Scientist: The target is phosphate acetyltransferase, with this sequence: MLALGQTATITRQFSPEDLRGFAALTGFNAKEFTHLPEPLQAALFSYLLGVELPGRGTNYLKQEMDFLKPVPADETVTARLEITQLRPEKHLCDLATTLTNAAGEVLVTGRALVYVKDVENAF

The starting minibinder is: QDELPKRYSARTRLDEDTYVVIRRDGNRLYVEAKQKRPRIEPYEQVVKPLIREWAKARRAAAAQ

Colleague: Every structure and outcome here comes from a computed prediction of the complex, not from measurement.

Scientist: The first round puts Asp2His and Val31Glu into the binder. Does that favour or disfavour binding?

Colleague: It is predicted to disfavour binding, so the start remains the baseline. Binder Asp2 hydrogen-bonds to target Thr34, His35 and Glu38, while Val31 pairs its backbone with target Gln63 and rests against Tyr60. The variant cannot be placed reliably. A charge beside that aromatic ring may be costly, but either swap could be responsible.

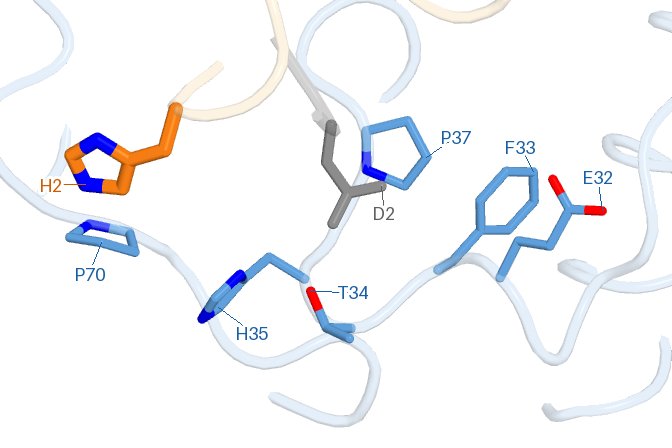
Asp2His is overlaid on the baseline pose near target Thr34 and His35, with the old side chain gray, the new one orange and target residues blue. Here and below, any dashes link polar atoms that lie close in one sampled model; the description keeps to bonds found in a majority of the models.

Scientist: Is the variant with Arg28Ala and Arg58Phe predicted to bind more strongly?

Colleague: No, it is predicted to bind more weakly. Binder Arg28 forms a salt bridge with target Asp66, and Arg58 forms one with target Glu32 while touching Phe28. Neither replacement can pair with an acid, which may explain the loss, though the new pose is uncertain.

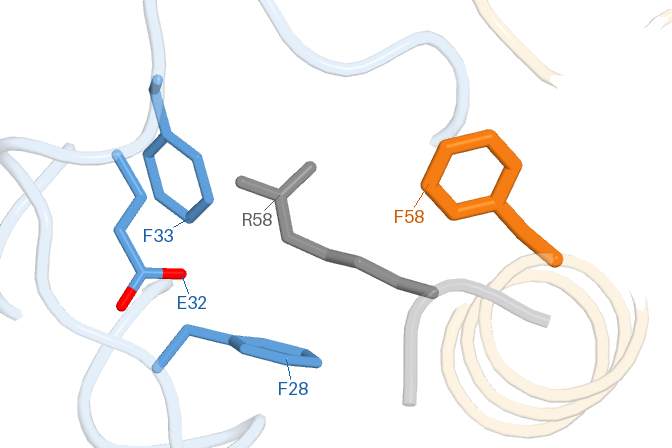
Arg58Phe is overlaid on the baseline pose near target Phe28, Glu32 and Phe33.

Scientist: Would you expect Val31Asp with Glu32Lys to bind less well than the baseline?

Colleague: Yes, weaker binding is expected. No dependable pose emerges, so I can only infer why. Binder position 31 again puts an acid where valine meets target Tyr60. Binder Glu32 lies against target Lys62, so lysine there could bring two positive charges together.

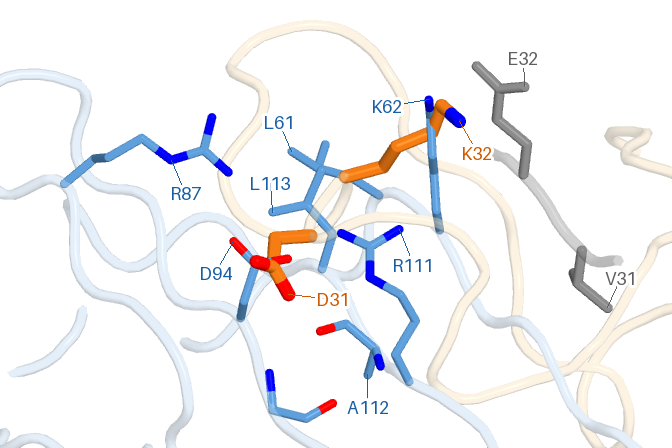
Val31Asp and Glu32Lys are overlaid on the baseline pose near target Leu61 and Lys62.

Scientist: Tell me what Arg28Gln and Leu29Gln do to affinity.

Colleague: They lower the predicted affinity. Leu29, on the binder's third strand, pairs its backbone with target Met65 and nestles against Met65 and Phe67. Polar glutamine probably suits that greasy patch poorly, and position 28 gives up the charge that pairs with target Asp66. The variant's own contacts are uncertain.

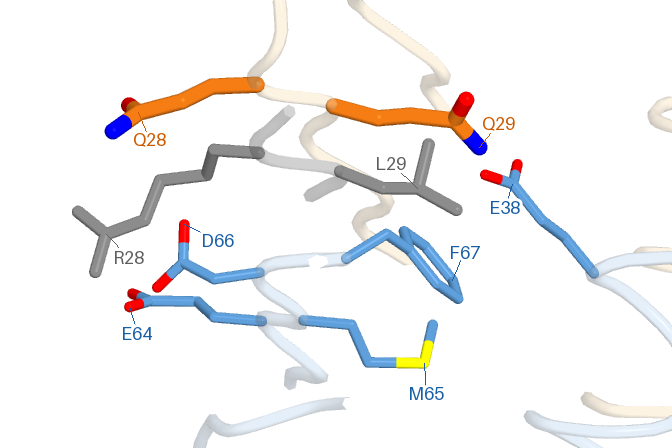
Leu29Gln and Arg28Gln are overlaid on the baseline pose near target Met65, Asp66 and Phe67.

Scientist: Do Arg28Gly and Glu41Thr favour or disfavour binding?

Colleague: Neither, by prediction, so the baseline stays. Binder Gly28 only grazes target Met65 and Asp66, and loop position 41 has no lasting contact with either side chain. The Arg28 salt bridge therefore looks dispensable, which casts suspicion on the accompanying swaps in earlier rounds, Arg58Phe and Leu29Gln.

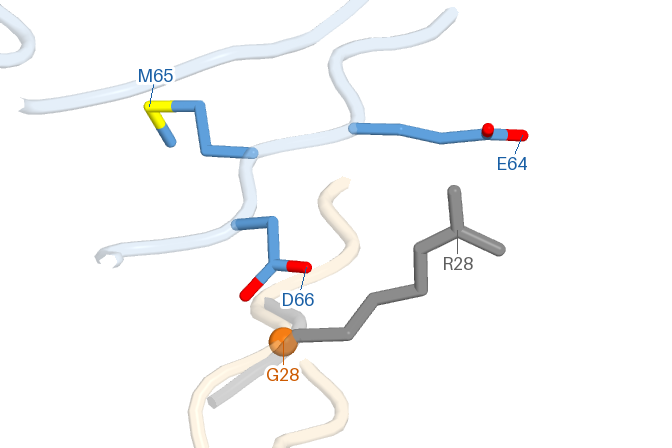
Arg28Gly is shown with target Glu64, Met65 and Asp66.

Scientist: Is the variant with Tyr30Val and Arg39Gly predicted to bind more strongly?

Colleague: Yes, the predicted gain is large, and this becomes the baseline. Binder Tyr30 touches target Glu64, whereas Val30 meets both Lys62 and Glu64. Binder position 39 only brushes target Asn59 before and after, and Asp2 loses a hydrogen bond to the backbone of target Thr34. Valine's preference for strands or glycine's freedom in a loop could help, but I cannot separate them.

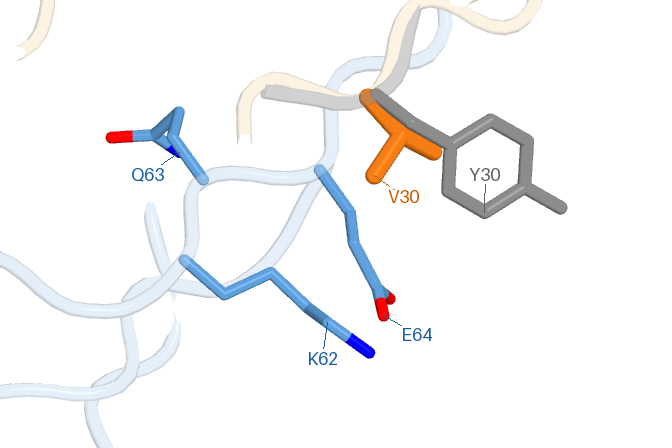
Tyr30Val is shown with target Lys62, Gln63 and Glu64.

Scientist: Would you expect Gln45Phe with Leu50Trp to bind less well than this baseline?

Colleague: Yes, far weaker binding is expected. In the binder's helix, Phe45 still touches target Tyr60 but loses glutamine's hydrogen bond to its backbone. Binder Leu50 meets only target Pro39, while Trp50 also reaches Glu38, Ala42, Met65 and Phe67. The pose shifts, and binder Asp2 and Pro42 lose contacts, so the added bulk may push the binder out of place.

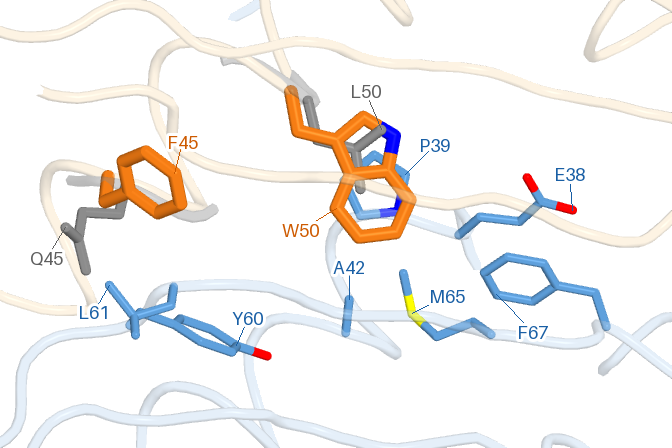
Leu50Trp and Gln45Phe are shown with target Pro39, Tyr60, Met65 and Phe67.

Scientist: What do Arg28Ser and Leu50Ile do to affinity?

Colleague: They lower the computed affinity. Binder Arg28 now bridges to target Glu64, and serine trades that for a hydrogen bond to Asp66. Binder Ile50 touches target Pro39 as leucine does. The contacts explain little, though isoleucine, branched close to the backbone, generally suits a helix less well.

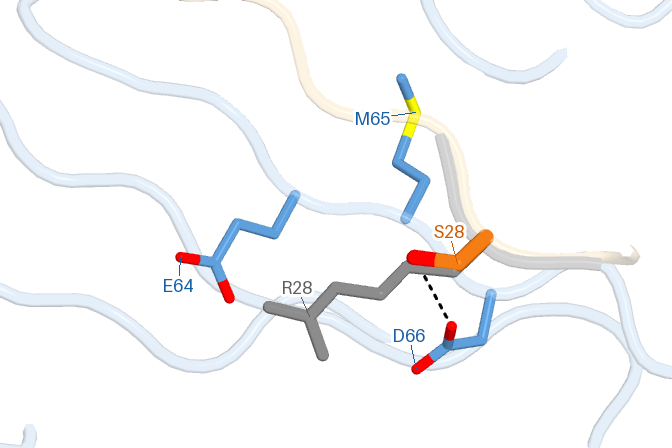
Arg28Ser is shown with target Glu64, Met65 and Asp66.

Scientist: Do Glu3Ile and Glu32Ile favour or disfavour binding?

Colleague: They are predicted to do neither, and are not kept. Binder Ile3 stays against target Glu38 without the like charge, and Ile32 stays against target Lys62. Binder Ala55 gains contact with target Thr26, but binder Asp2 and Asn27 lose contacts, so the effects may cancel.

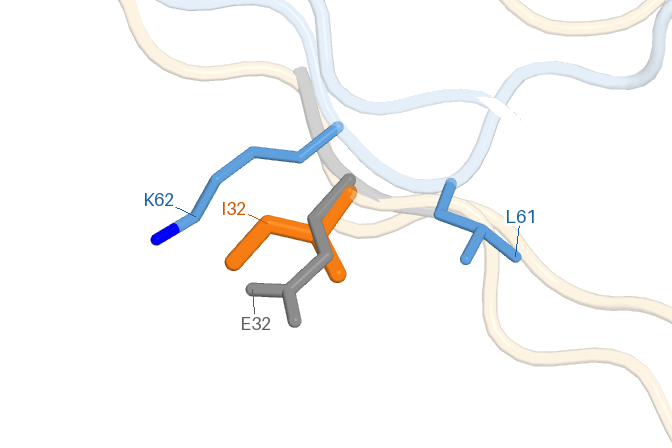
Glu32Ile is shown with target Leu61 and Lys62.

Scientist: Is the variant with Leu29Trp and Pro38Leu predicted to bind more strongly?

Colleague: No, its modelled binding is weaker. Binder Trp29 keeps the backbone pairing and touches target Phe67, but no longer fits against Met65. Binder Leu38 meets target Asn59 and Tyr115 just as proline does. Elsewhere in the binder, Tyr43 and Trp54 gain hydrogen bonds while Asp2 loses some. Tryptophan may be the poorer shape for leucine's patch.

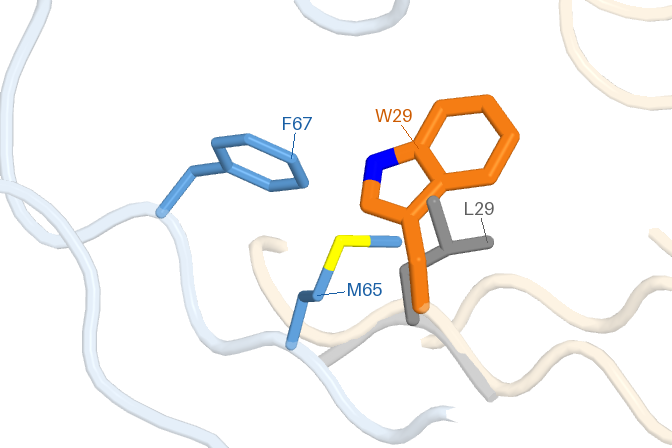
Leu29Trp is shown with target Met65 and Phe67.

Scientist: Would you expect Asp2Thr with Glu3His to bind less well than the baseline?

Colleague: No, comparable binding is expected, and the baseline stands. Binder Thr2 keeps the backbone bond with target Glu38, loses the hydrogen bond to His35 and picks up Pro37. Binder His3 still touches target Glu38. Once again, removing the acid at position 3 brings no evident benefit.

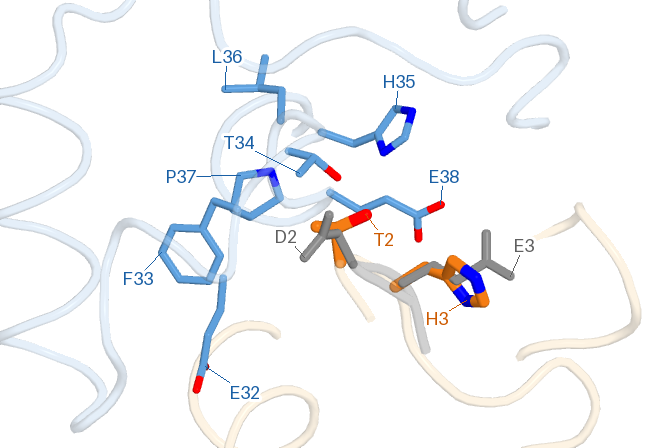
Asp2Thr and Glu3His are shown with target His35, Pro37 and Glu38.

Scientist: Tell me what Tyr19Val and Ala33Val do to affinity.

Colleague: They raise the predicted affinity greatly, and both join the baseline. Binder Ala33 offers only a backbone pairing with target Leu61. Val33 keeps it and adds side-chain contact with Tyr60 and Leu61 of the target. That hydrophobic fit is a plausible cause, although position 19, on the binder's second strand with no stable target contact, could contribute through the fold.

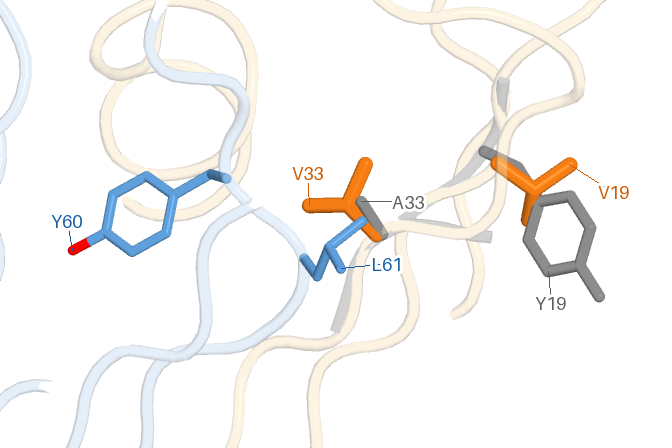
Ala33Val and Tyr19Val are shown with target Tyr60 and Leu61.

Scientist: Do Pro42Gln and Ala55Met favour or disfavour binding?

Colleague: They are predicted to disfavour it strongly. Pro42 begins the binder's helix against target Gly50, Thr58 and Tyr60, and glutamine retains only Tyr60. Binder Met55 presses on target Thr26 and Phe28, which alanine scarcely reaches, and binder Gln35 loses its hydrogen bond to target Asn59. Losing the compact, rigid proline may matter most, but crowding by methionine is also possible.

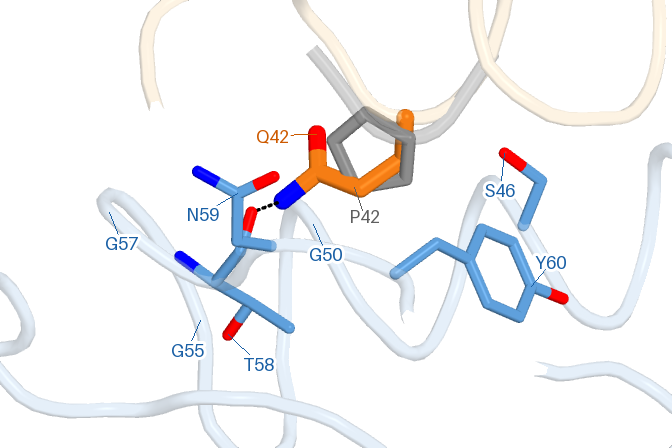
Pro42Gln is shown with target Gly50, Thr58 and Tyr60.

Scientist: Is the variant with Glu3Gly and Ile40Gly predicted to bind more strongly?

Colleague: Yes, stronger binding is predicted, and it becomes the baseline. Binder Ile40 only skims target Thr58 and Asn59, whereas Gly40 and its neighbour Gly39 both make backbone hydrogen bonds to Asn59. Binder Gly3 has little contact with target Glu38, and binder Asp2 and Leu4 lose hydrogen bonds. A more flexible loop settling onto Asn59 may outweigh those losses, though neither swap is tested alone.

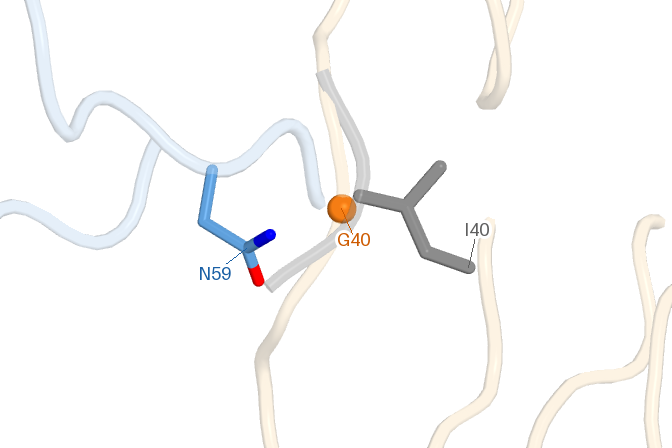
Ile40Gly is shown with target Asn59.

Scientist: Would you expect Arg58Asn with Arg59His to bind less well than that?

Colleague: No, I would expect similar binding, so the arginines stay. Binder Asn58 keeps target Phe28 but loses Phe33 and the salt bridge to target Glu32. Binder His59 preserves the hydrogen bond to the backbone of target Thr26 and adds Gly27. New contacts from binder Ile51 and Ala55 may compensate for the losses.

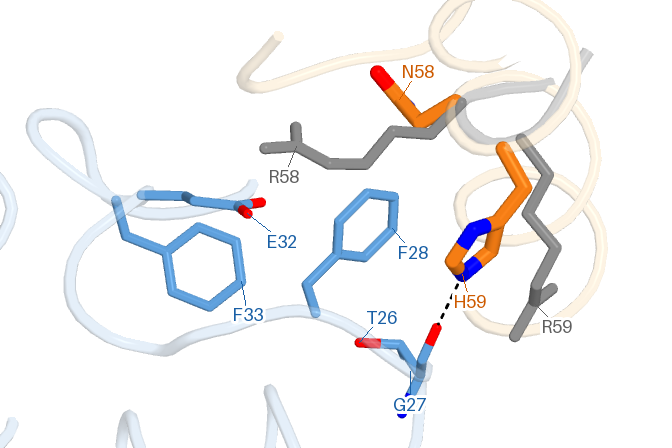
Arg59His and Arg58Asn are shown with target Thr26, Phe28 and Glu32.

Scientist: What do Leu29Tyr and Gln45Asn do to affinity?

Colleague: They lower the modelled affinity. Binder Tyr29, like tryptophan, keeps the backbone pairing but loses side-chain contact with target Met65. Binder Gln45 hydrogen-bonds to target Asn59 and Tyr60, while asparagine, a carbon shorter, holds neither. The salt bridge from binder Arg24 to target Glu38 also disappears. Both swaps could contribute.

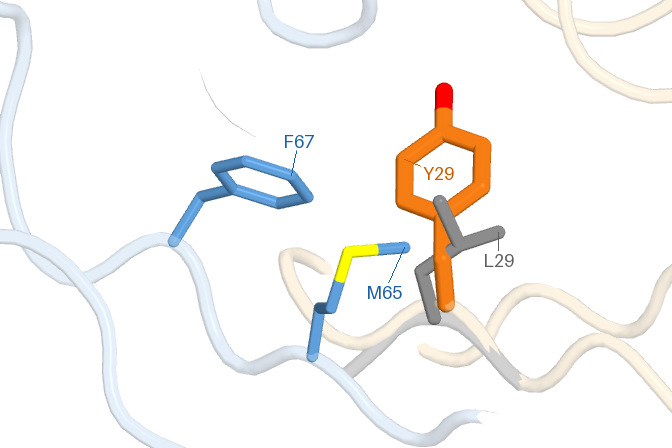
Leu29Tyr is shown with target Met65 and Phe67.

Scientist: Do Asn27Ile and Tyr43Ser favour or disfavour binding?

Colleague: They disfavour it in the prediction. Binder Ile27 keeps the backbone bond with target Phe67 but loses asparagine's packing there. Binder position 43 hardly reaches target Ser46 either way. Binder Pro42 exchanges target Thr58 for Gly50, and Asp2 loses its backbone bond with target Glu38. These small changes point to no clear cause.

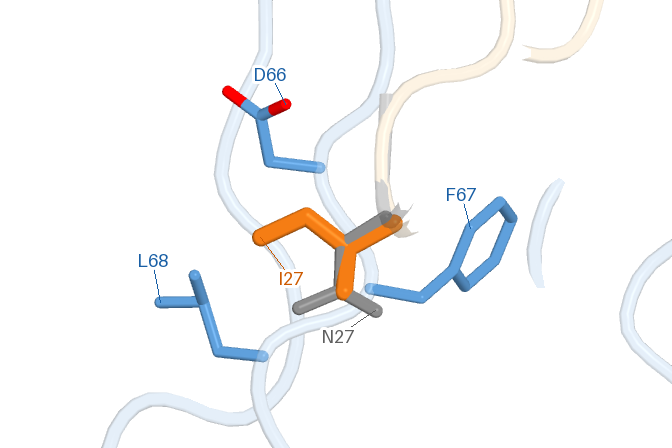
Asn27Ile is shown with target Asp66, Phe67 and Leu68.

Scientist: Which design comes out best overall?

Colleague: The one carrying Glu3Gly, Tyr19Val, Tyr30Val, Ala33Val, Arg39Gly and Ile40Gly. It is predicted to bind far better than the start, with a confidently modelled interface. Its sequence is: QDGLPKRYSARTRLDEDTVVVIRRDGNRLVVEVKQKRPGGEPYEQVVKPLIREWAKARRAAAAQ

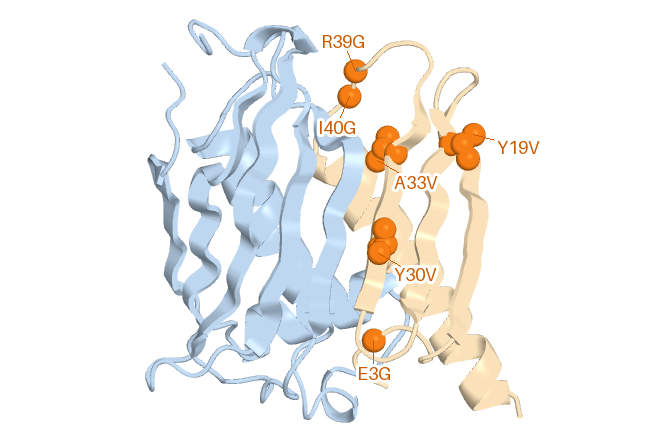
The final complex is shown with the target pale blue, the binder pale orange and side chains that differ from the start as orange spheres.

Scientist: What does this target want from a binder?

Colleague: The predictions favour a binder strand and adjoining loop whose positions 27, 29, 31 and 33 pair with the backbone of target Phe67, Met65, Gln63 and Leu61. Modest aliphatic side chains suit the strand: leucine at 29 and valine at 30, 31 and 33. Glycines at binder 39 and 40 appear to let the following loop reach target Asn59.

On the binder's helix, they favour compact Pro42 and hydrogen-bonding Gln45 beside target Tyr60, with Leu50 on target Pro39. Binder Ile51 and Trp54 cover a hydrophobic patch around target Phe22 and Pro39, though no round varies them. Binder positions 2, 3, 28, 58 and 59 tolerate some substitutions.

Since the swaps come in pairs, advice on any single position is an inference. Still, the predictions argue against acids at binder 31, glutamine or aromatic rings at 29, giving up the proline at 42, shortening the side chain at 45, and adding bulk at 45 and 50 together.